# Designing a minibinder for a polyamine ABC transporter ATP-binding protein

The target is the polyamine ABC transporter ATP-binding protein of the Pseudomonas syringae group.

Target sequence: MFAAGFIGNYNLLEAEDATRLMQRPITSRIAIRPESIQLSLTGELEGEVRSHSLLGNVIRYRIQARGVELVVDVLNRSADDLHPDGRRVTLNIEPSALCALN

Starting binder: HSQSEEEEEEEERELNEMLDRLFDEEKRARQDGGNPEARERLENEFLRKLERFLERKRRRRQQQ

Here is the predicted structure of the unmutated complex.
Amino acid sequence: MFAAGFIGNYNLLEAEDATRLMQRPITSRIAIRPESIQLSLTGELEGEVRSHSLLGNVIRYRIQARGVELVVDVLNRSADDLHPDGRRVTLNIEPSALCALN
Amino acid sequence: HSQSEEEEEEEERELNEMLDRLFDEEKRARQDGGNPEARERLENEFLRKLERFLERKRRRRQQQ
Repeated sequence: MFAAGFIGNYNLLEAEDATRLMQRPITSRIAIRPESIQLSLTGELEGEVRSHSLLGNVIRYRIQARGVELVVDVLNRSADDLHPDGRRVTLNIEPSALCALN
Repeated sequence: HSQSEEEEEEEERELNEMLDRLFDEEKRARQDGGNPEARERLENEFLRKLERFLERKRRRRQQQ
């Protein structure tokens, strides 16, 4: 459930959700920082913007991807870079961004 | 803010601080091996605290 999906400034995923998100076996709970999830022009991890908030010079998005809601923080470089609610976006999460919590 | 909401916010801040420390330890592990025994103790304490936090939240939602 998404109340357990974001705590403090971290995305927290159970192993099953992480496996579905990353499309590779993940056997533990994981934490991911919002700024470690990148918006990309290419890739296979597709999501939909549910909402956004302005946190100073950072845009905090809530993005639904593969049955998981993720918080993604992106630098707010200009108003033209804002992805509106409903926009489909592509994400990139490097394996090194995952912190396993056994 | 009610008293219950303030307590939940404080618990969440404590969990966040523990996660910050876990991420710092993971970074050190990749660079120089870190301190695996200290990481394990912190991780166990975090998971216990997280479980209690989530259980309290479930009870509050159920009462509403």

All structures and effects described here are computed predictions, unverified by experiment.

## Design 1: F23A/L54F

Binder F23, on helix 1, packs against target Y10, A31, R33 and C99, while L54, on helix 2, only grazes target I7. Predicted binding drops sharply, and the starting binder remains the parent. No reliable pose emerges. Losing the well-surrounded aromatic ring is a plausible cause, though L54F may contribute.

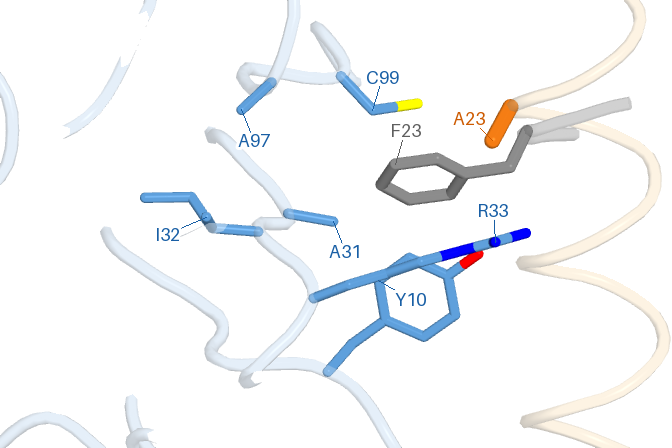
F23A near target Y10, A31, R33 and C99, with the old side chain gray, the new one orange and target residues blue. Here and below, any dashes link polar atoms that lie close in one sampled model; a bond that most other predictions lack is treated as absent in the text.

## Design 2: E11L/E26Q

Neither of these helix 1 glutamates touches the target consistently. The pair is predicted to benefit binding, and this design becomes the parent. L11 makes no steady contact, but Q26 hydrogen-bonds to the backbone of target L98 and packs against C99. Unlike glutamate, glutamine can donate a hydrogen bond, which may explain a gain despite lost contacts at binder E12 and E43.

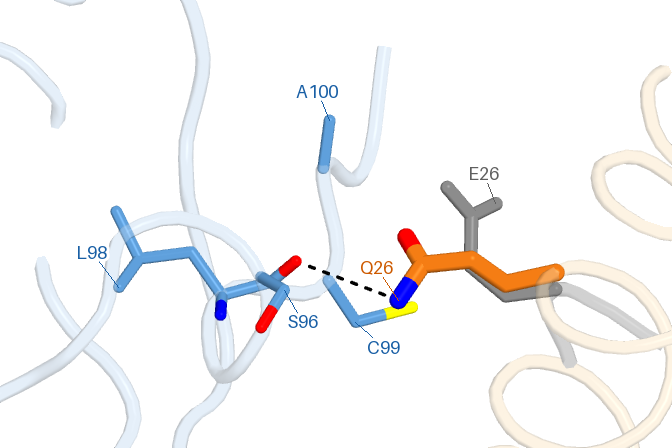
E26Q beside target S96, L98, C99 and A100.

## Design 3: N16D/K57Q

N16, on helix 1, packs against target G8 and Y10 and hydrogen-bonds to the N9 backbone. K57, on helix 2, has no steady contact. In the parent, these replacements shift predicted binding very unfavorably, so neither is kept. D16 retains the hydrogen bond but loses G8, Q57 gains no partner, and binder L50 loses target L12. A charge pressed against this loop may be costly to strip of water.

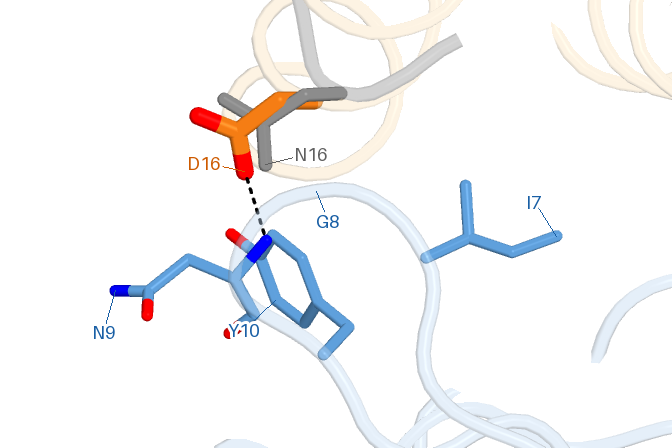
N16D at the target loop from I7 to Y10.

## Design 4: E43L/L47E

On helix 2, E43 only brushes target A100 and N102, while L47 packs against target R29 and N102. Predicted binding goes up, and this design becomes the parent. L43 packs on target L101 and hydrogen-bonds through its backbone to N102, and E47 forms a salt bridge with R29. Either replacement could help, since one pairs leucine with leucine and the other pairs opposite charges.

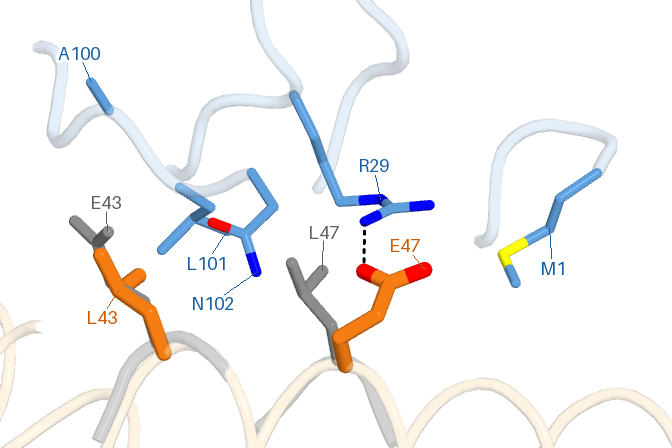
E43L/L47E with target R29, A100, L101 and N102.

## Design 5: E10R/R28E

Binder E10 and R28, both on helix 1, lack steady target contacts. The swap is predicted to be roughly neutral, and the parent stays. Neither new residue engages the target, which probably explains the indifference, although binder L43 adds packing against target N102.

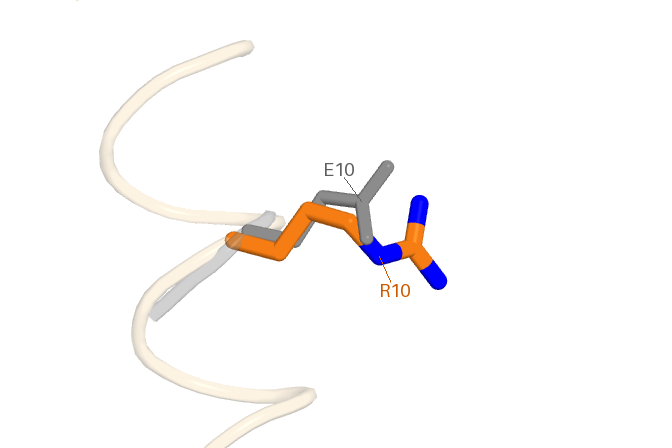
E10R, with no target residue close enough to be drawn.

## Design 6: E12S/N16D

On helix 1, E12 and N16 both pack against target G8 and hydrogen-bond to the backbone of G8 and N9, respectively. The replacements shift predicted binding steeply downward and are dropped. S12 hardly reaches the loop, while D16 keeps its contacts and adds target Y10. Serine may be too short, but the recurrence of N16D in a large decline also casts suspicion on the charge.

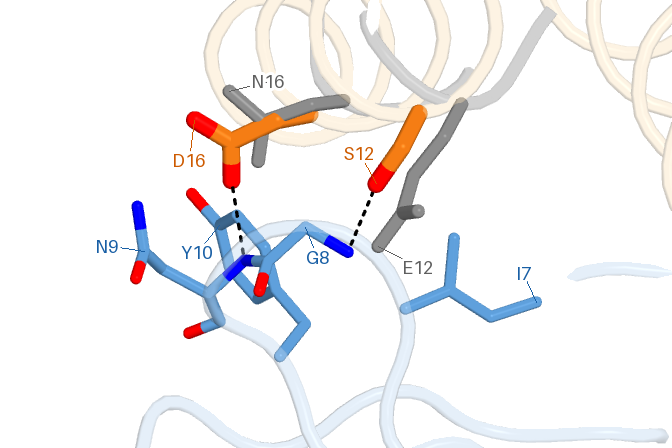
E12S/N16D beside target I7, G8, N9 and Y10.

## Design 7: Q26N/L50N

Q26 hydrogen-bonds to the target L98 backbone and touches C99, while L50, on helix 2, packs against target L12 and R29. Predicted binding falls far, so the parent stays. The model finds no dependable pose. Asparagine may be too short at 26, too polar at 50, or both.

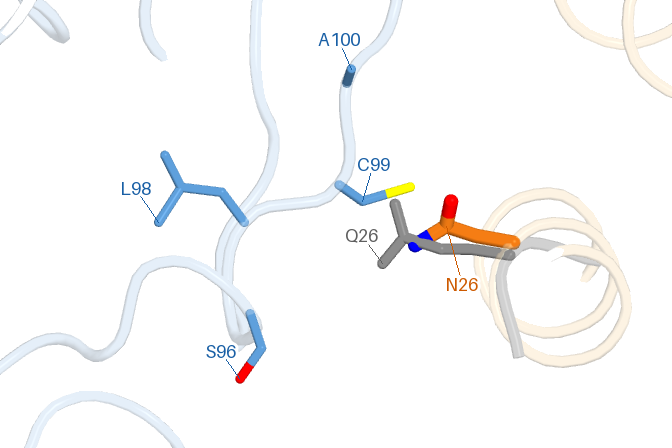
Q26N laid onto the parent's pose, near target S96, L98 and C99.

## Design 8: D20I/L50A

D20, on helix 1, hydrogen-bonds to target Y10, and L50 rests on target L12 and R29. This pair is predicted to be highly detrimental and is discarded. I20 cannot make the side-chain hydrogen bond and scarcely touches Y10. A50 contacts target F2 instead, as do binder F46 and L54. These additions apparently cannot make up for the lost bond and leucine packing.

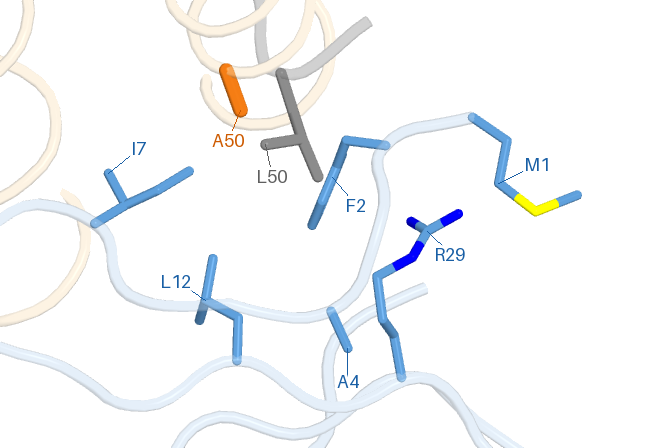
L50A among target F2, L12 and R29.

## Design 9: F23I/L50Y

F23 lies against target Y10, A31, R33 and C99, and L50 against target L12 and R29. The replacements shift predicted binding unfavorably, leaving the parent in place. Y50 retains both partners, but I23 loses A31 and R33, and binder Q26 loses its contacts too. Isoleucine probably covers this patch less well than a flat ring, though tyrosine's bulk may also matter.

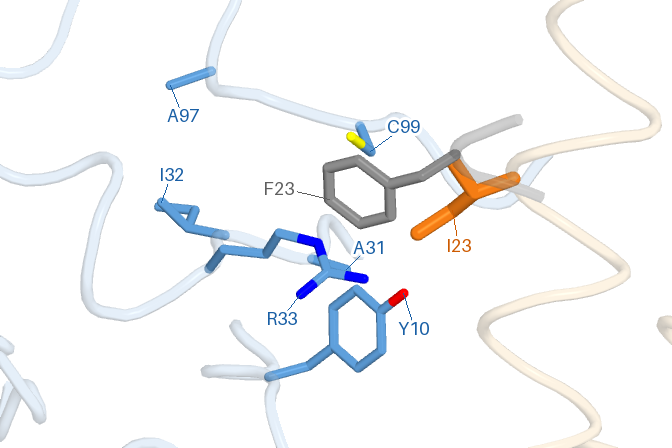
F23I facing target Y10, A31, R33 and C99.

## Design 10: L50W/L54Y

L50 packs on target L12 and R29, and L54, one turn further along, now touches target A4. Predicted binding goes down, and neither replacement is kept. W50 trades R29 for I7, while Y54 trades A4 for F2. The larger rings still find hydrophobic partners but may fit the surface less neatly.

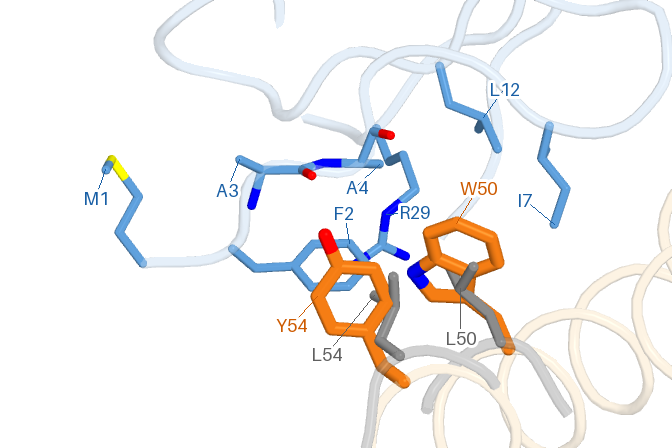
L50W/L54Y near target F2, A4, I7, L12 and R29.

## Design 11: E12R/E47Q

Binder E12 packs on target G8 and hydrogen-bonds to its backbone, while E47 forms a salt bridge with target R29. The pair is predicted to be detrimental, so the parent stands. R12 only skims the loop, Q47 makes an uncharged side chain's hydrogen bond to R29, and binder L50 and L54 lose target L12 and A4, respectively. Losing the G8 bond or the charge pairing could account for the decline.

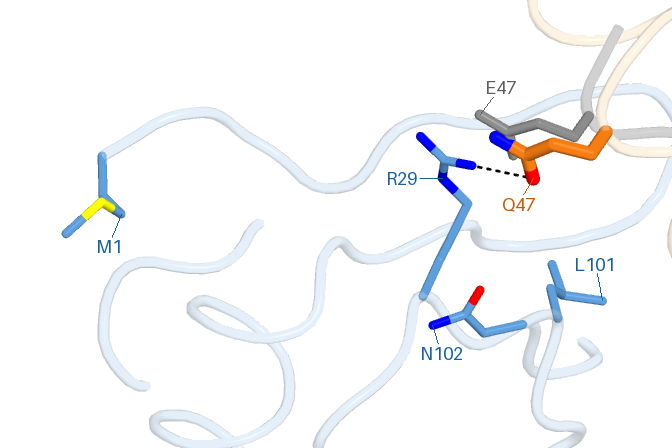
E47Q beside target R29, L101 and N102.

## Design 12: F46L/L50P

F46, on helix 2, bridges target L12 and L101, next to L50 on target L12 and R29. These replacements shift predicted binding far downward and are dropped. No trustworthy pose is found. Proline lacks the backbone NH that a helix relies on, so it probably distorts helix 2, while leucine offers less surface at 46.

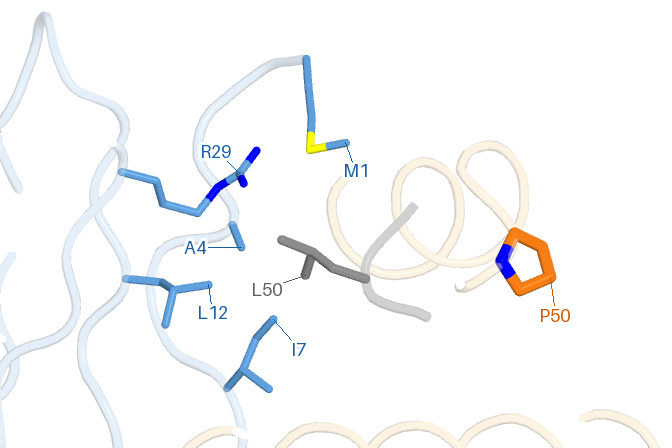
L50P laid onto the parent's pose, near target L12 and R29.

## Design 13: F23Y/E47H

F23 packs on target Y10, A31, R33 and C99, and E47 pairs with target R29. Predicted binding stays about level, and the parent is retained. Y23 loses A31 but adds hydrogen bonds to target S36 and the A97 backbone. H47 packs against R29 and hydrogen-bonds to it and to the L101 backbone. Keeping a ring at 23 and a polar partner for R29 may suffice, though opposing effects could be cancelling.

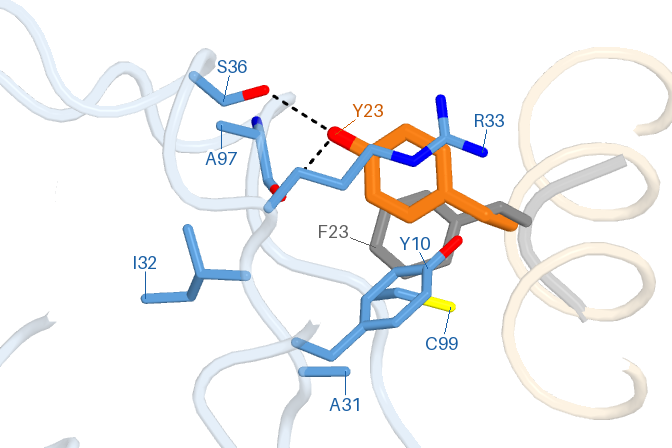
F23Y with target Y10, R33, S36, A97 and C99.

## Design 14: E51Y/L54G

On helix 2, E51 has no steady contact and L54 packs against target A4. The pair is predicted to be strongly detrimental and is not kept. Neither new residue holds a target contact. One small lost patch hardly explains so large a decline, so glycine may also be loosening the helix.

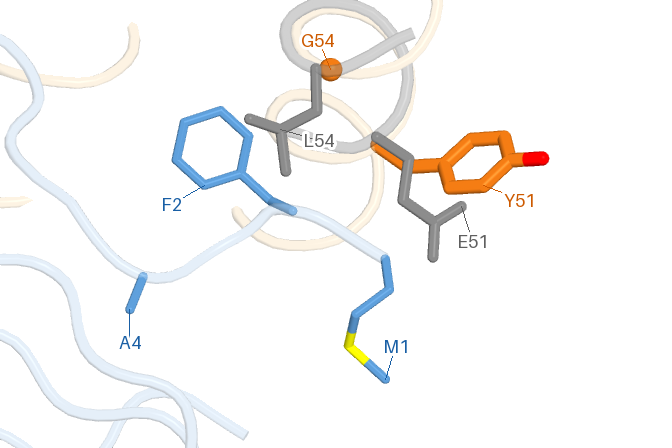
E51Y/L54G near target M1, F2 and A4.

## Design 15: R30A/L50D

R30, on helix 1, packs on target S96 and hydrogen-bonds to its backbone, while L50 covers target L12 and R29. The replacements shift predicted binding sharply down, so the parent stays. A30 loses its hold, and D50 forms a salt bridge with R29 but gives up L12. Charge pairing seems insufficient to offset the lost packing and S96 bond.

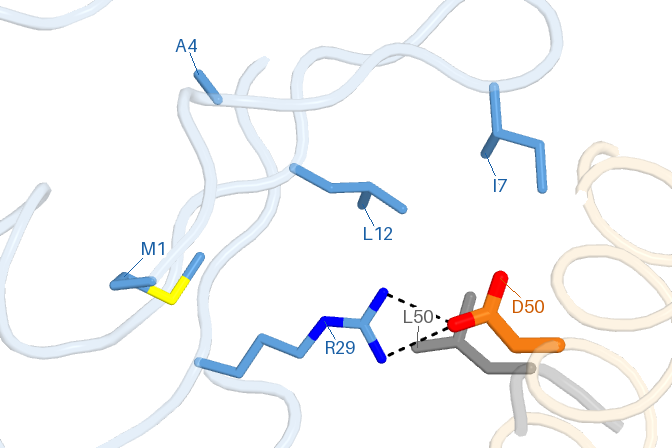
L50D beside target L12 and R29.

## Design 16: F46L/L50V

F46 and L50 share target L12 and also touch target L101 and R29, respectively. Predicted binding falls steeply, and the parent is unchanged. L46 keeps L101 and V50 keeps R29, but neither reaches L12. Uncovering that hydrophobic residue is a likely cause, despite a new salt bridge from binder E51 to R29.

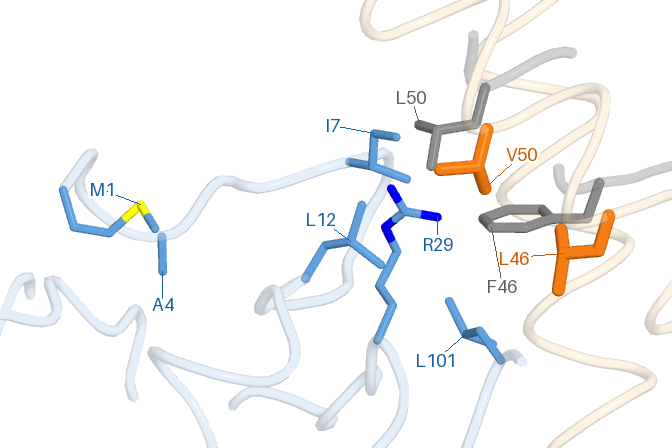
F46L/L50V facing target L12, R29 and L101.

## What the target wants

Design 4, carrying E11L/E26Q/E43L/L47E, is the best overall, with a confidently modelled interface and much stronger predicted binding than the start.

Final binder: HSQSEEEEEELERELNEMLDRLFDEQKRARQDGGNPEARERLLNEFERKLERFLERKRRRRQQQ

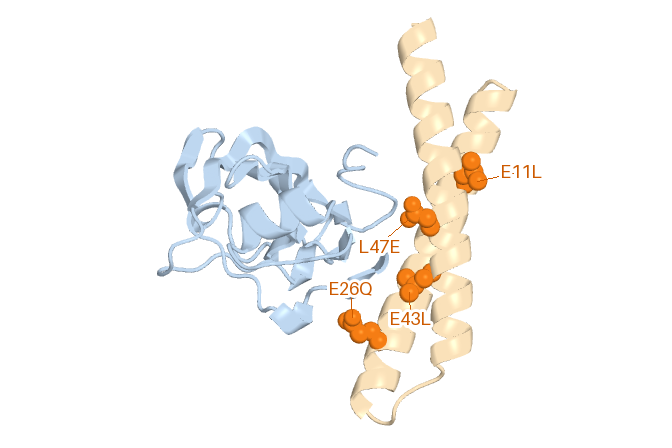
The final complex, with the target pale blue, the binder pale orange and side chains that differ from the start as orange spheres.

Because replacements came in pairs, each position's preference is an inference. The predictions favor a hydrophobic center: phenylalanine, or perhaps tyrosine, at binder 23 against target Y10 and C99, L43 on target L101, F46 and L50 over target L12, and L54 on target A4. Binder L15 and F53 on target I7, and L19 on target Y10 and L101, add packing but are untested.

Around this center, the predictions favor polar side chains that reach the target's backbone: E12 and uncharged N16 at the G8–N9 loop, Q26 at L98, R30 at S96 and the untested R39 at A100. Binder D20 hydrogen-bonds to target Y10, and glutamate at 47, or possibly histidine, suits target R29.

They argue against aspartate at 16, losing the ring at 23, shortening the polar contacts, and proline or glycine in helix 2. Every design that replaces L50, whether with a smaller, larger or polar residue, is predicted to bind less well.